# Mutating a nanobody against a bacterial AtuA-like ferredoxin-fold domain-containing protein

Target sequence: MKKLYDIAHSRAGDKGNTLMLSLIPYNEQDYQLLCEKITAEKVKKHLEGIVEGKVIRYELPNISALQFVCYNAMGGGVTTSLSIDTHGKSLSYALLEMKVDM

Starting nanobody, numbered sequentially like the target: QVQLVESGGGSVQAGGSLRLSCAASGSTLSGYIFGWFRQAPGKEREGVAALLGNGIPIYYADSVKGRFTVSLDNAKNTVYLQMNSLKPEDTALYYCAAARLDGVIVVSAEFYDYWGQGTQVTVSA

Folding the sequences together gives this model.
């Protein structure tokens, strides 16, 4: 059982109450594994303390990336101890703590 | 700061083709992500396709894959959407939009700051 940070990197951004998280494998051959294992439903459950709304996953195969758009996050912006105001690393790191069965 | 004007819309029969243009002014294409969005009557706006300002396509909606192609021409400062094999369900007001590329790639509409007025595409059976 590995963590996402072993096989991928992530960046975070926000616009108002909407959080976006990229997920990009270090090796392109892992892209399909991420598509299979890291679903919007799993991300929503993993981040349920932060994200109150839905999570939509976008697949960007031409650049081997996934993007998760998370609605109604952080009660109107980046205001928690896990806030994005520290360059987004806190929330992208939280995503990367997800386990991957491989 | 960038201004966007769409053109090329019109009426075609199913199976036909159209090419939409999005002329950018006030800035060059580099440094932006460009997206094409559409809104049919009574429906929410949806993403159709996106590309980086260097011409790399990054996204196509499943409903348009294999039929639509995004591209750009740096000399004309213009982004294009080539629409082939058009279907009646492609009928919508089509928008060109842009977002600054600042380290995060965006595909959903709420992250785009600059929008054109839209151009109508009507596909008859």
């Amino acid at each position: 059982m590995k963590k996402l940070y072993d096989i991928a990197h992530s960046r975070a951004g926000d616009k108002g109450n909407t959080l976006m998280l990229s997920l990009i494998p270090y090796n392109e051959q892992d892209y399909q594994l991420l598509c299979e294992k890291i679903t919007a439903e799993k991300v929503k459950k993993h981040l349920e303390g932060i994200v109150e709304g839905k999570v939509i996953r976008y697949e960007l195969p031409n650049i081997s990336a996934l993007q998760f758009v998370c609605y109604n996050a952080m009660g109107g912006g980046v205001t928690t101890s896990l806030s994005i105001d520290t360059h987004g690393k806190s929330l992208s790191y939280a995503l990367l703590e997800m386990k991957v069965d491989m | 700061q960038v201004q966007l004007v769409e053109s090329g819309g019109g009426s075609v029969q199913a199976g036909g083709s159209l090419r939409l243009s999005c002329a950018a002014s006030g800035s060059t294409l580099s440094g932006y992500i460009f997206g094409w969005f559409r809104q049919a009557p009574g429906k929410e706006r949806e993403g159709v396709a996106a590309l980086l300002g260097n011409g790399i396509p990054i996204y196509y909606a499943d409903s348009v894959k294999g039929r639509f192609t995004v591209s750009l021409d740096n000399a004309k400062n213009t982004v294009y959407l080539q629409m082939n094999s058009l279907k009646p369900e492609d009928t919508a007001l089509y928008y060109c939009a842009a977002a600054r590329l600042d380290g995060v790639i965006v595909v959903s509409a709420e992250f785009y700051d600059y929008w054109g007025q839209g151009t109508q595409v009507t596909v008859s059976a």

All structures and effects on binding here are a model's predictions, presumably reasonable guesses but never measured.

## 1. Position 103

Changing G to Y at position 103, in the nanobody's CDR3, leaves the ranking about level, so the starting design remains the current lead. The glycine backbone hydrogen-bonds to target R11, whereas tyrosine only grazes that residue.

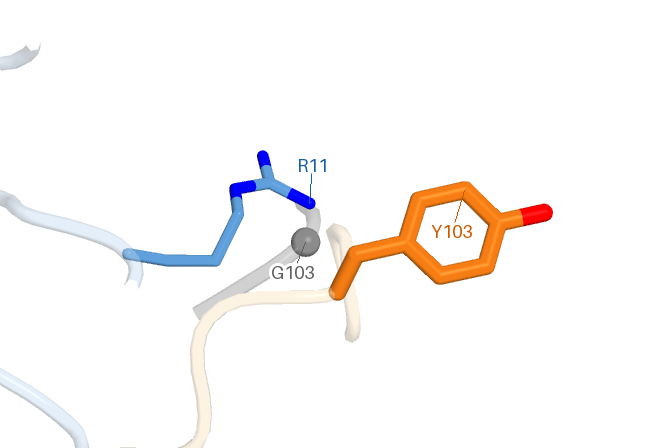
G to Y at position 103 beside target R11, with the old side chain gray, the new one orange and target residues blue. Throughout, dashed lines are the polar contacts of just the one model drawn; the text counts only contacts that most of the models share.

## 2. Position 108

The candidate with S to A at position 108 in CDR3 is predicted to bind better and becomes the current lead. Serine lies against target Y58; alanine meets target V69, and nanobody V107 gains contact with target L60. A small nonpolar group plausibly suits this hydrophobic patch.

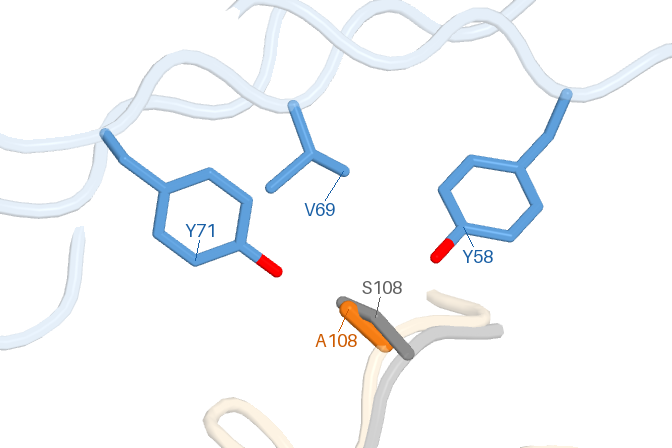
S to A at position 108, with target Y58, V69 and Y71.

## 3. Position 111

Mutating F to Q at position 111 in CDR3 is expected to hurt and is dropped. Phenylalanine spans target D14, K15, T18 and M20, of which glutamine keeps only M20. Neighbouring contacts rearrange, and nanobody V107 loses a backbone hydrogen bond to target Q67. The polar side chain probably cannot replace the ring's broad surface.

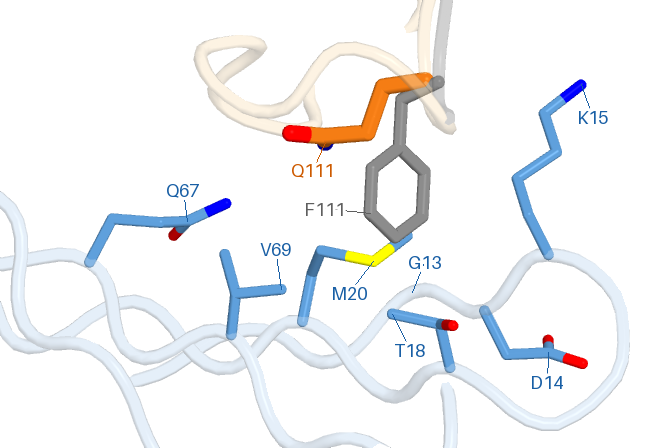
F to Q at position 111, with target D14, K15, T18 and M20.

## 4. Positions 59, 107 and 113

Together, Y to Q at position 59, V to L at position 107 and D to V at position 113 rank far worse and are discarded. In the current lead, Y59 of CDR2 and V107 both rest against target Y58 and L60, while D113 of CDR3 forms a salt bridge with target K15. This candidate cannot be placed reliably on the target, and no single mutation can be blamed.

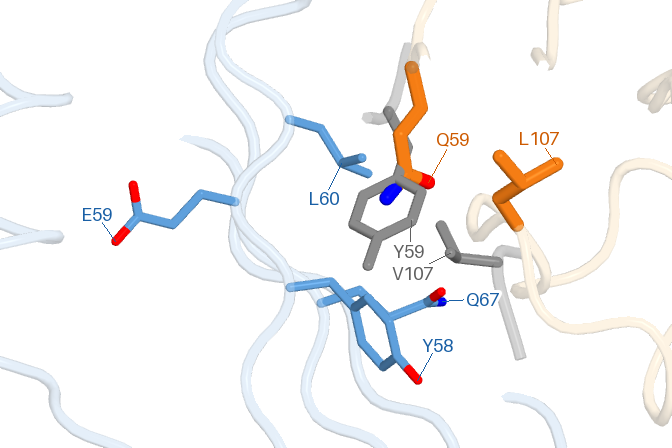
Y to Q at position 59 and V to L at position 107, with target Y58, L60 and Q67.

## 5. Position 108

With A to D at position 108, the nanobody is predicted to bind worse, so alanine stays. Aspartate keeps contact with target V69 and hydrogen-bonds to target Y58 and Y71, but nanobody E110 loses its hold on Y71. The new bonds may not repay the cost of putting a charge in a hydrophobic patch.

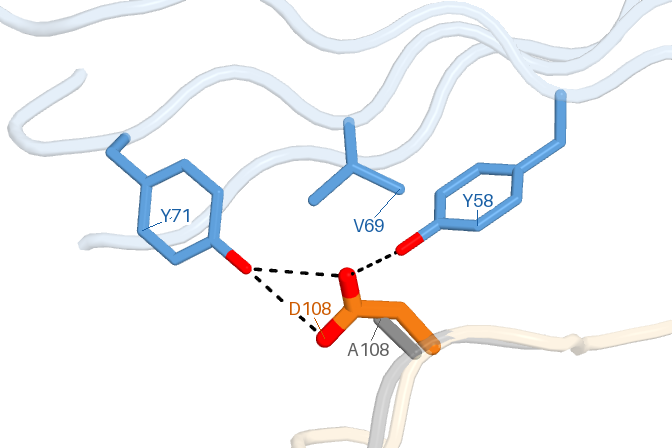
A to D at position 108, with target Y58, V69 and Y71.

## 6. Position 104

The mutation V to L at position 104 in CDR3 is expected to help and joins the current lead. Valine touches target M20, while leucine also reaches target R11. The extra length probably lets it bridge the two side chains.

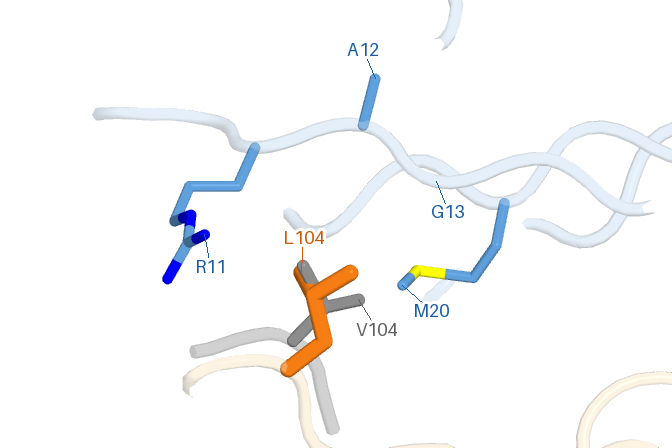
V to L at position 104, with target R11 and M20.

## 7. Position 104

Changing L to E at position 104 ranks about the same, and leucine is retained. Glutamate touches the same target residues and adds a salt bridge to R11. However, backbone hydrogen bonds from nanobody G103 to target R11 and from nanobody V107 to target Q67 disappear, perhaps cancelling the gain.

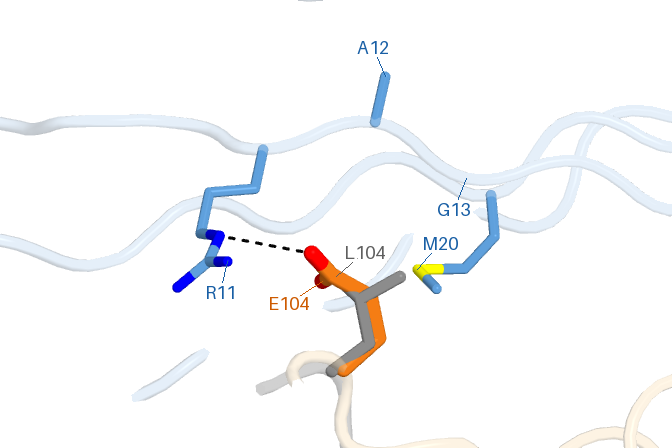
L to E at position 104, with target R11 and M20.

## 8. Position 106

The candidate carrying V to Y at position 106 in CDR3 ranks better and becomes the current lead. Valine only brushes target M20 and Q67, whereas tyrosine settles against M20. Aromatic rings pair well with methionine, which may explain the improvement.

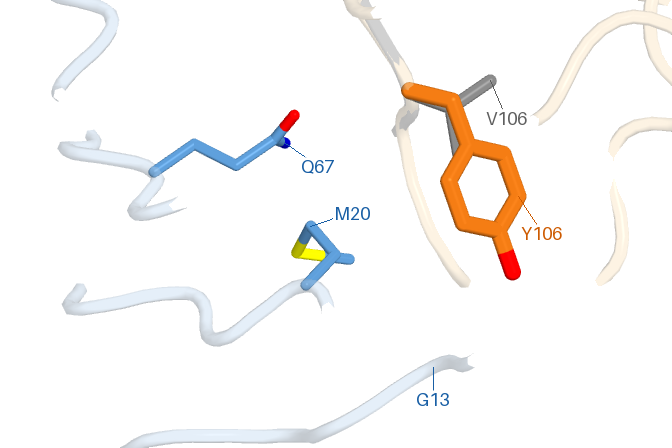
V to Y at position 106, with target G13, M20 and Q67.

## 9. Position 110

Replacing E with R at position 110 in CDR3 makes little predicted difference and is not adopted here. Glutamate lies against target Y71 and hydrogen-bonds to it; arginine instead lies along target K15 and T18. The two arrangements appear to be of similar value.

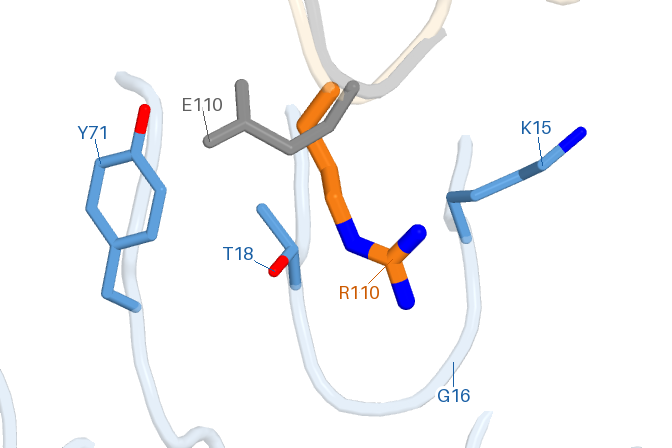
E to R at position 110, with target K15, T18 and Y71.

## 10. Positions 59, 106 and 107

Combining Y to L at position 59, Y to D at position 106 and V to T at position 107 is expected to hurt severely, and the current lead stands. The original residues cover target Y58, L60 and M20, but the candidate has no dependable binding arrangement. Lost aromatic and nonpolar surface is a plausible cause, though the three effects cannot be separated.

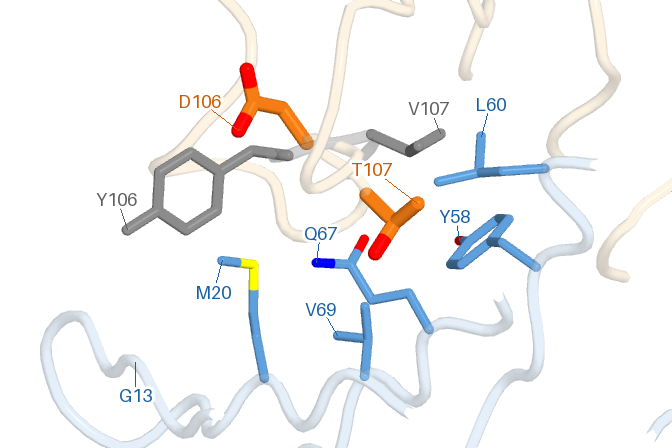
V to T at position 107 and Y to D at position 106, with target M20, Y58 and L60.

## 11. Positions 59, 106 and 111

A candidate with Y to H at position 59, Y to W at position 106 and F to L at position 111 is predicted to bind far worse and is set aside. It alters three rings that contact the target around Y58 and M20. Its placement is too uncertain to reveal new contacts or show which mutation matters.

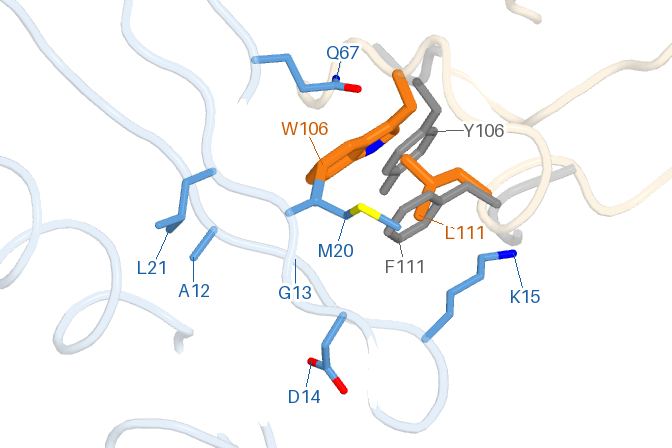
F to L at position 111 and Y to W at position 106, with target G13, D14, K15 and M20.

## 12. Position 108

The mutation A to M at position 108 ranks far worse, so alanine is kept. Alanine sits against target Y58 and V69, while methionine only skims target Y58 and Y71. Some contacts form elsewhere, but nanobody G103 and E110 lose their hydrogen bonds to target R11 and Y71, and nanobody V107 leaves target L60. The site seems too tight for a long side chain, even a nonpolar one.

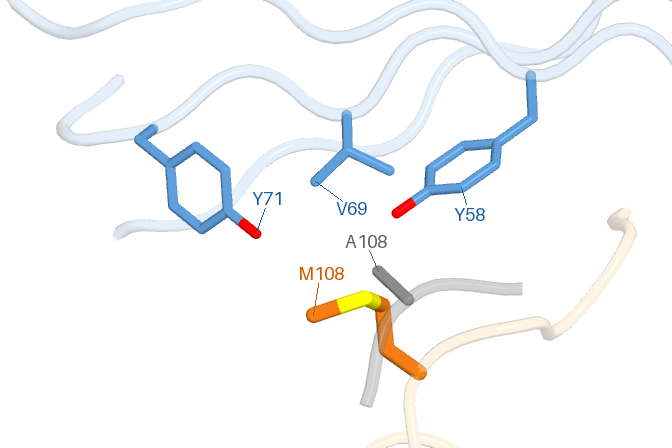
A to M at position 108, with target Y58, V69 and Y71.

## 13. Position 103

With G to D at position 103, predicted binding is about unchanged, and glycine stays. A salt bridge to target R11 replaces the backbone hydrogen bond. As at position 104, pairing an acid with this arginine brings no evident net advantage.

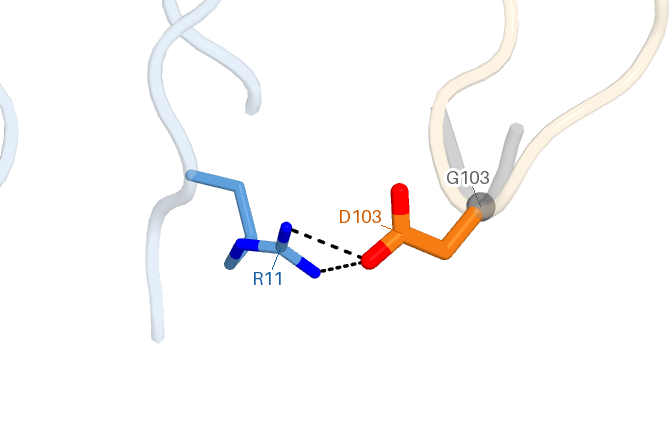
G to D at position 103, with target R11.

## 14. Position 59

Mutating Y to P at position 59 is expected to hurt greatly and is not carried forward. Tyrosine covers target Y58 and L60, whereas proline makes only glancing contact with target N62. Nanobody I58 and Y60 now meet target L60, evidently without compensating. Losing the ring may be the cause, and proline may also strain the backbone.

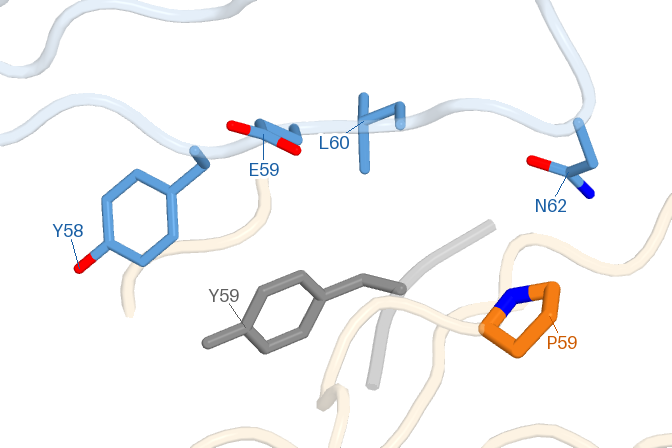
Y to P at position 59, with target Y58, L60 and N62.

## 15. Position 54

The candidate with N to T at position 54 in CDR2 ranks level with the current lead, which is retained. Neither residue touches the target consistently, so there is little for the mutation to alter.

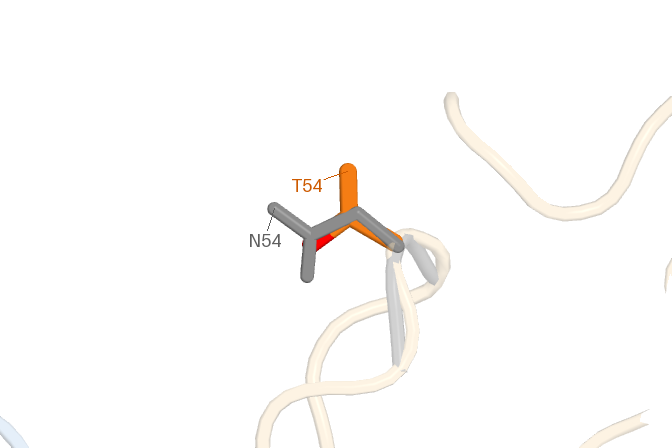
N to T at position 54, with no target residue near enough to be drawn.

## 16. Position 104

Changing L to F at position 104 is predicted to make binding far worse, and leucine stays. Phenylalanine keeps target R11 and M20 and adds target A12 and G13, so the contacts do not explain the decline. The rigid ring may fit poorly where flexible leucine and glutamate are tolerated.

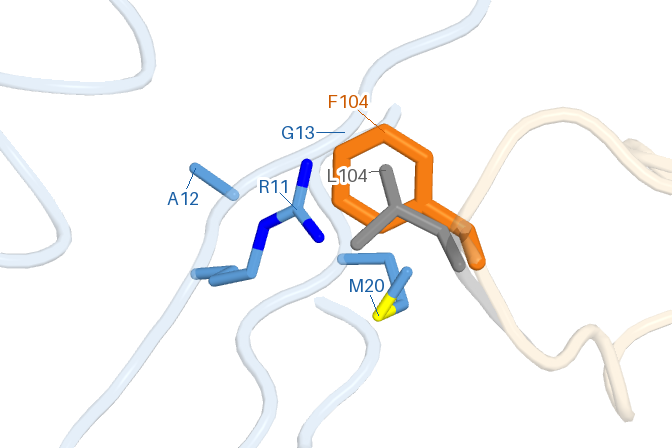
L to F at position 104, with target R11, A12, G13 and M20.

## 17. Positions 57, 99 and 110

Together, P to S at position 57, A to V at position 99 and E to R at position 110 rank better, and all enter the current lead. In CDR2, serine keeps proline's backbone hydrogen bond to target N62 and adds another hydrogen bond to it. Neither residue at position 99 in CDR3 has a stable target contact. R110 trades target Y71 for T18 and K15, despite sharing the lysine's charge. Nanobody Y106 gains target G13, while nanobody Y59 loses target L60. Arginine alone was neutral earlier, and the extra bond to N62 may contribute, but no single mutation can be credited.

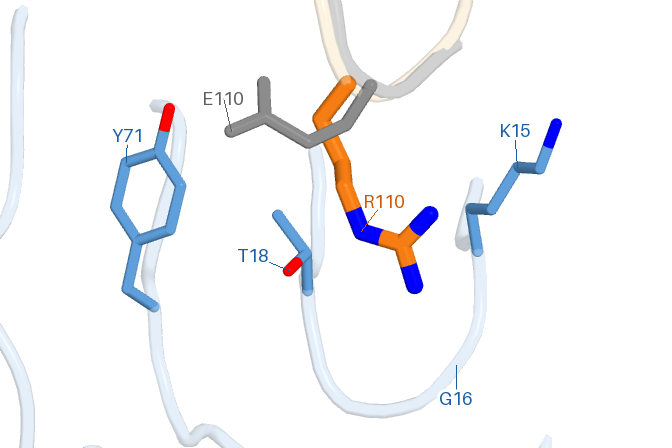
E to R at position 110, with target K15, T18 and Y71.

## What the predictions favor

The candidate from section 17 is the best overall. It ranks far better than the start, and its interface is predicted with confidence.

Final sequence: QVQLVESGGGSVQAGGSLRLSCAASGSTLSGYIFGWFRQAPGKEREGVAALLGNGISIYYADSVKGRFTVSLDNAKNTVYLQMNSLKPEDTALYYCAAVRLDGLIYVAARFYDYWGQGTQVTVSA

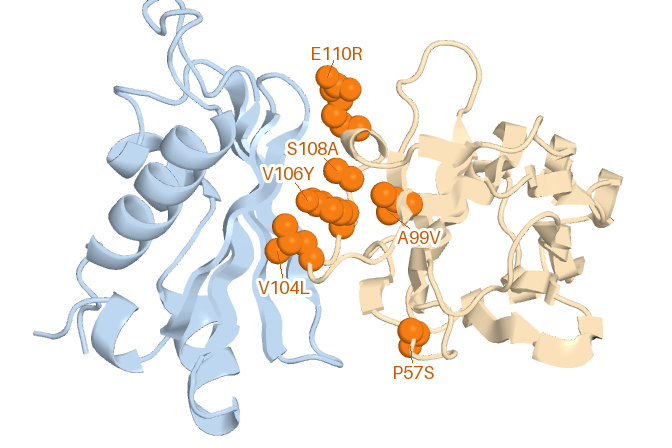
The final complex, with the target pale blue, the nanobody pale orange and side chains that differ from the start as orange spheres.

The predictions favor close packing on the target's strands, mainly by CDR3. Around target M20, they prefer leucine at nanobody position 104, with glutamate about equal, and aromatic rings at 106 and 111. Around target Y58, L60 and V69, they favor tyrosine at nanobody position 59 and small, nonpolar alanine at 108, alongside V107, which is never varied alone.

Polar contacts complete the modelled interface: nanobody S57, G103 and I105 hydrogen-bond to target N62, R11 and Q67 respectively, and nanobody D113 pairs with target K15. Nanobody positions 54, 103 and 110 tolerate the mutations tried.

The predictions argue against bulk or negative charge at nanobody position 108, phenylalanine at 104, glutamine at 111 and proline at 59. Every candidate that replaces nanobody Y59 ranks far worse, although only proline is tested alone. Added salt bridges to target R11 bring no predicted gain, so a snug fit appears to matter more than extra charge pairs.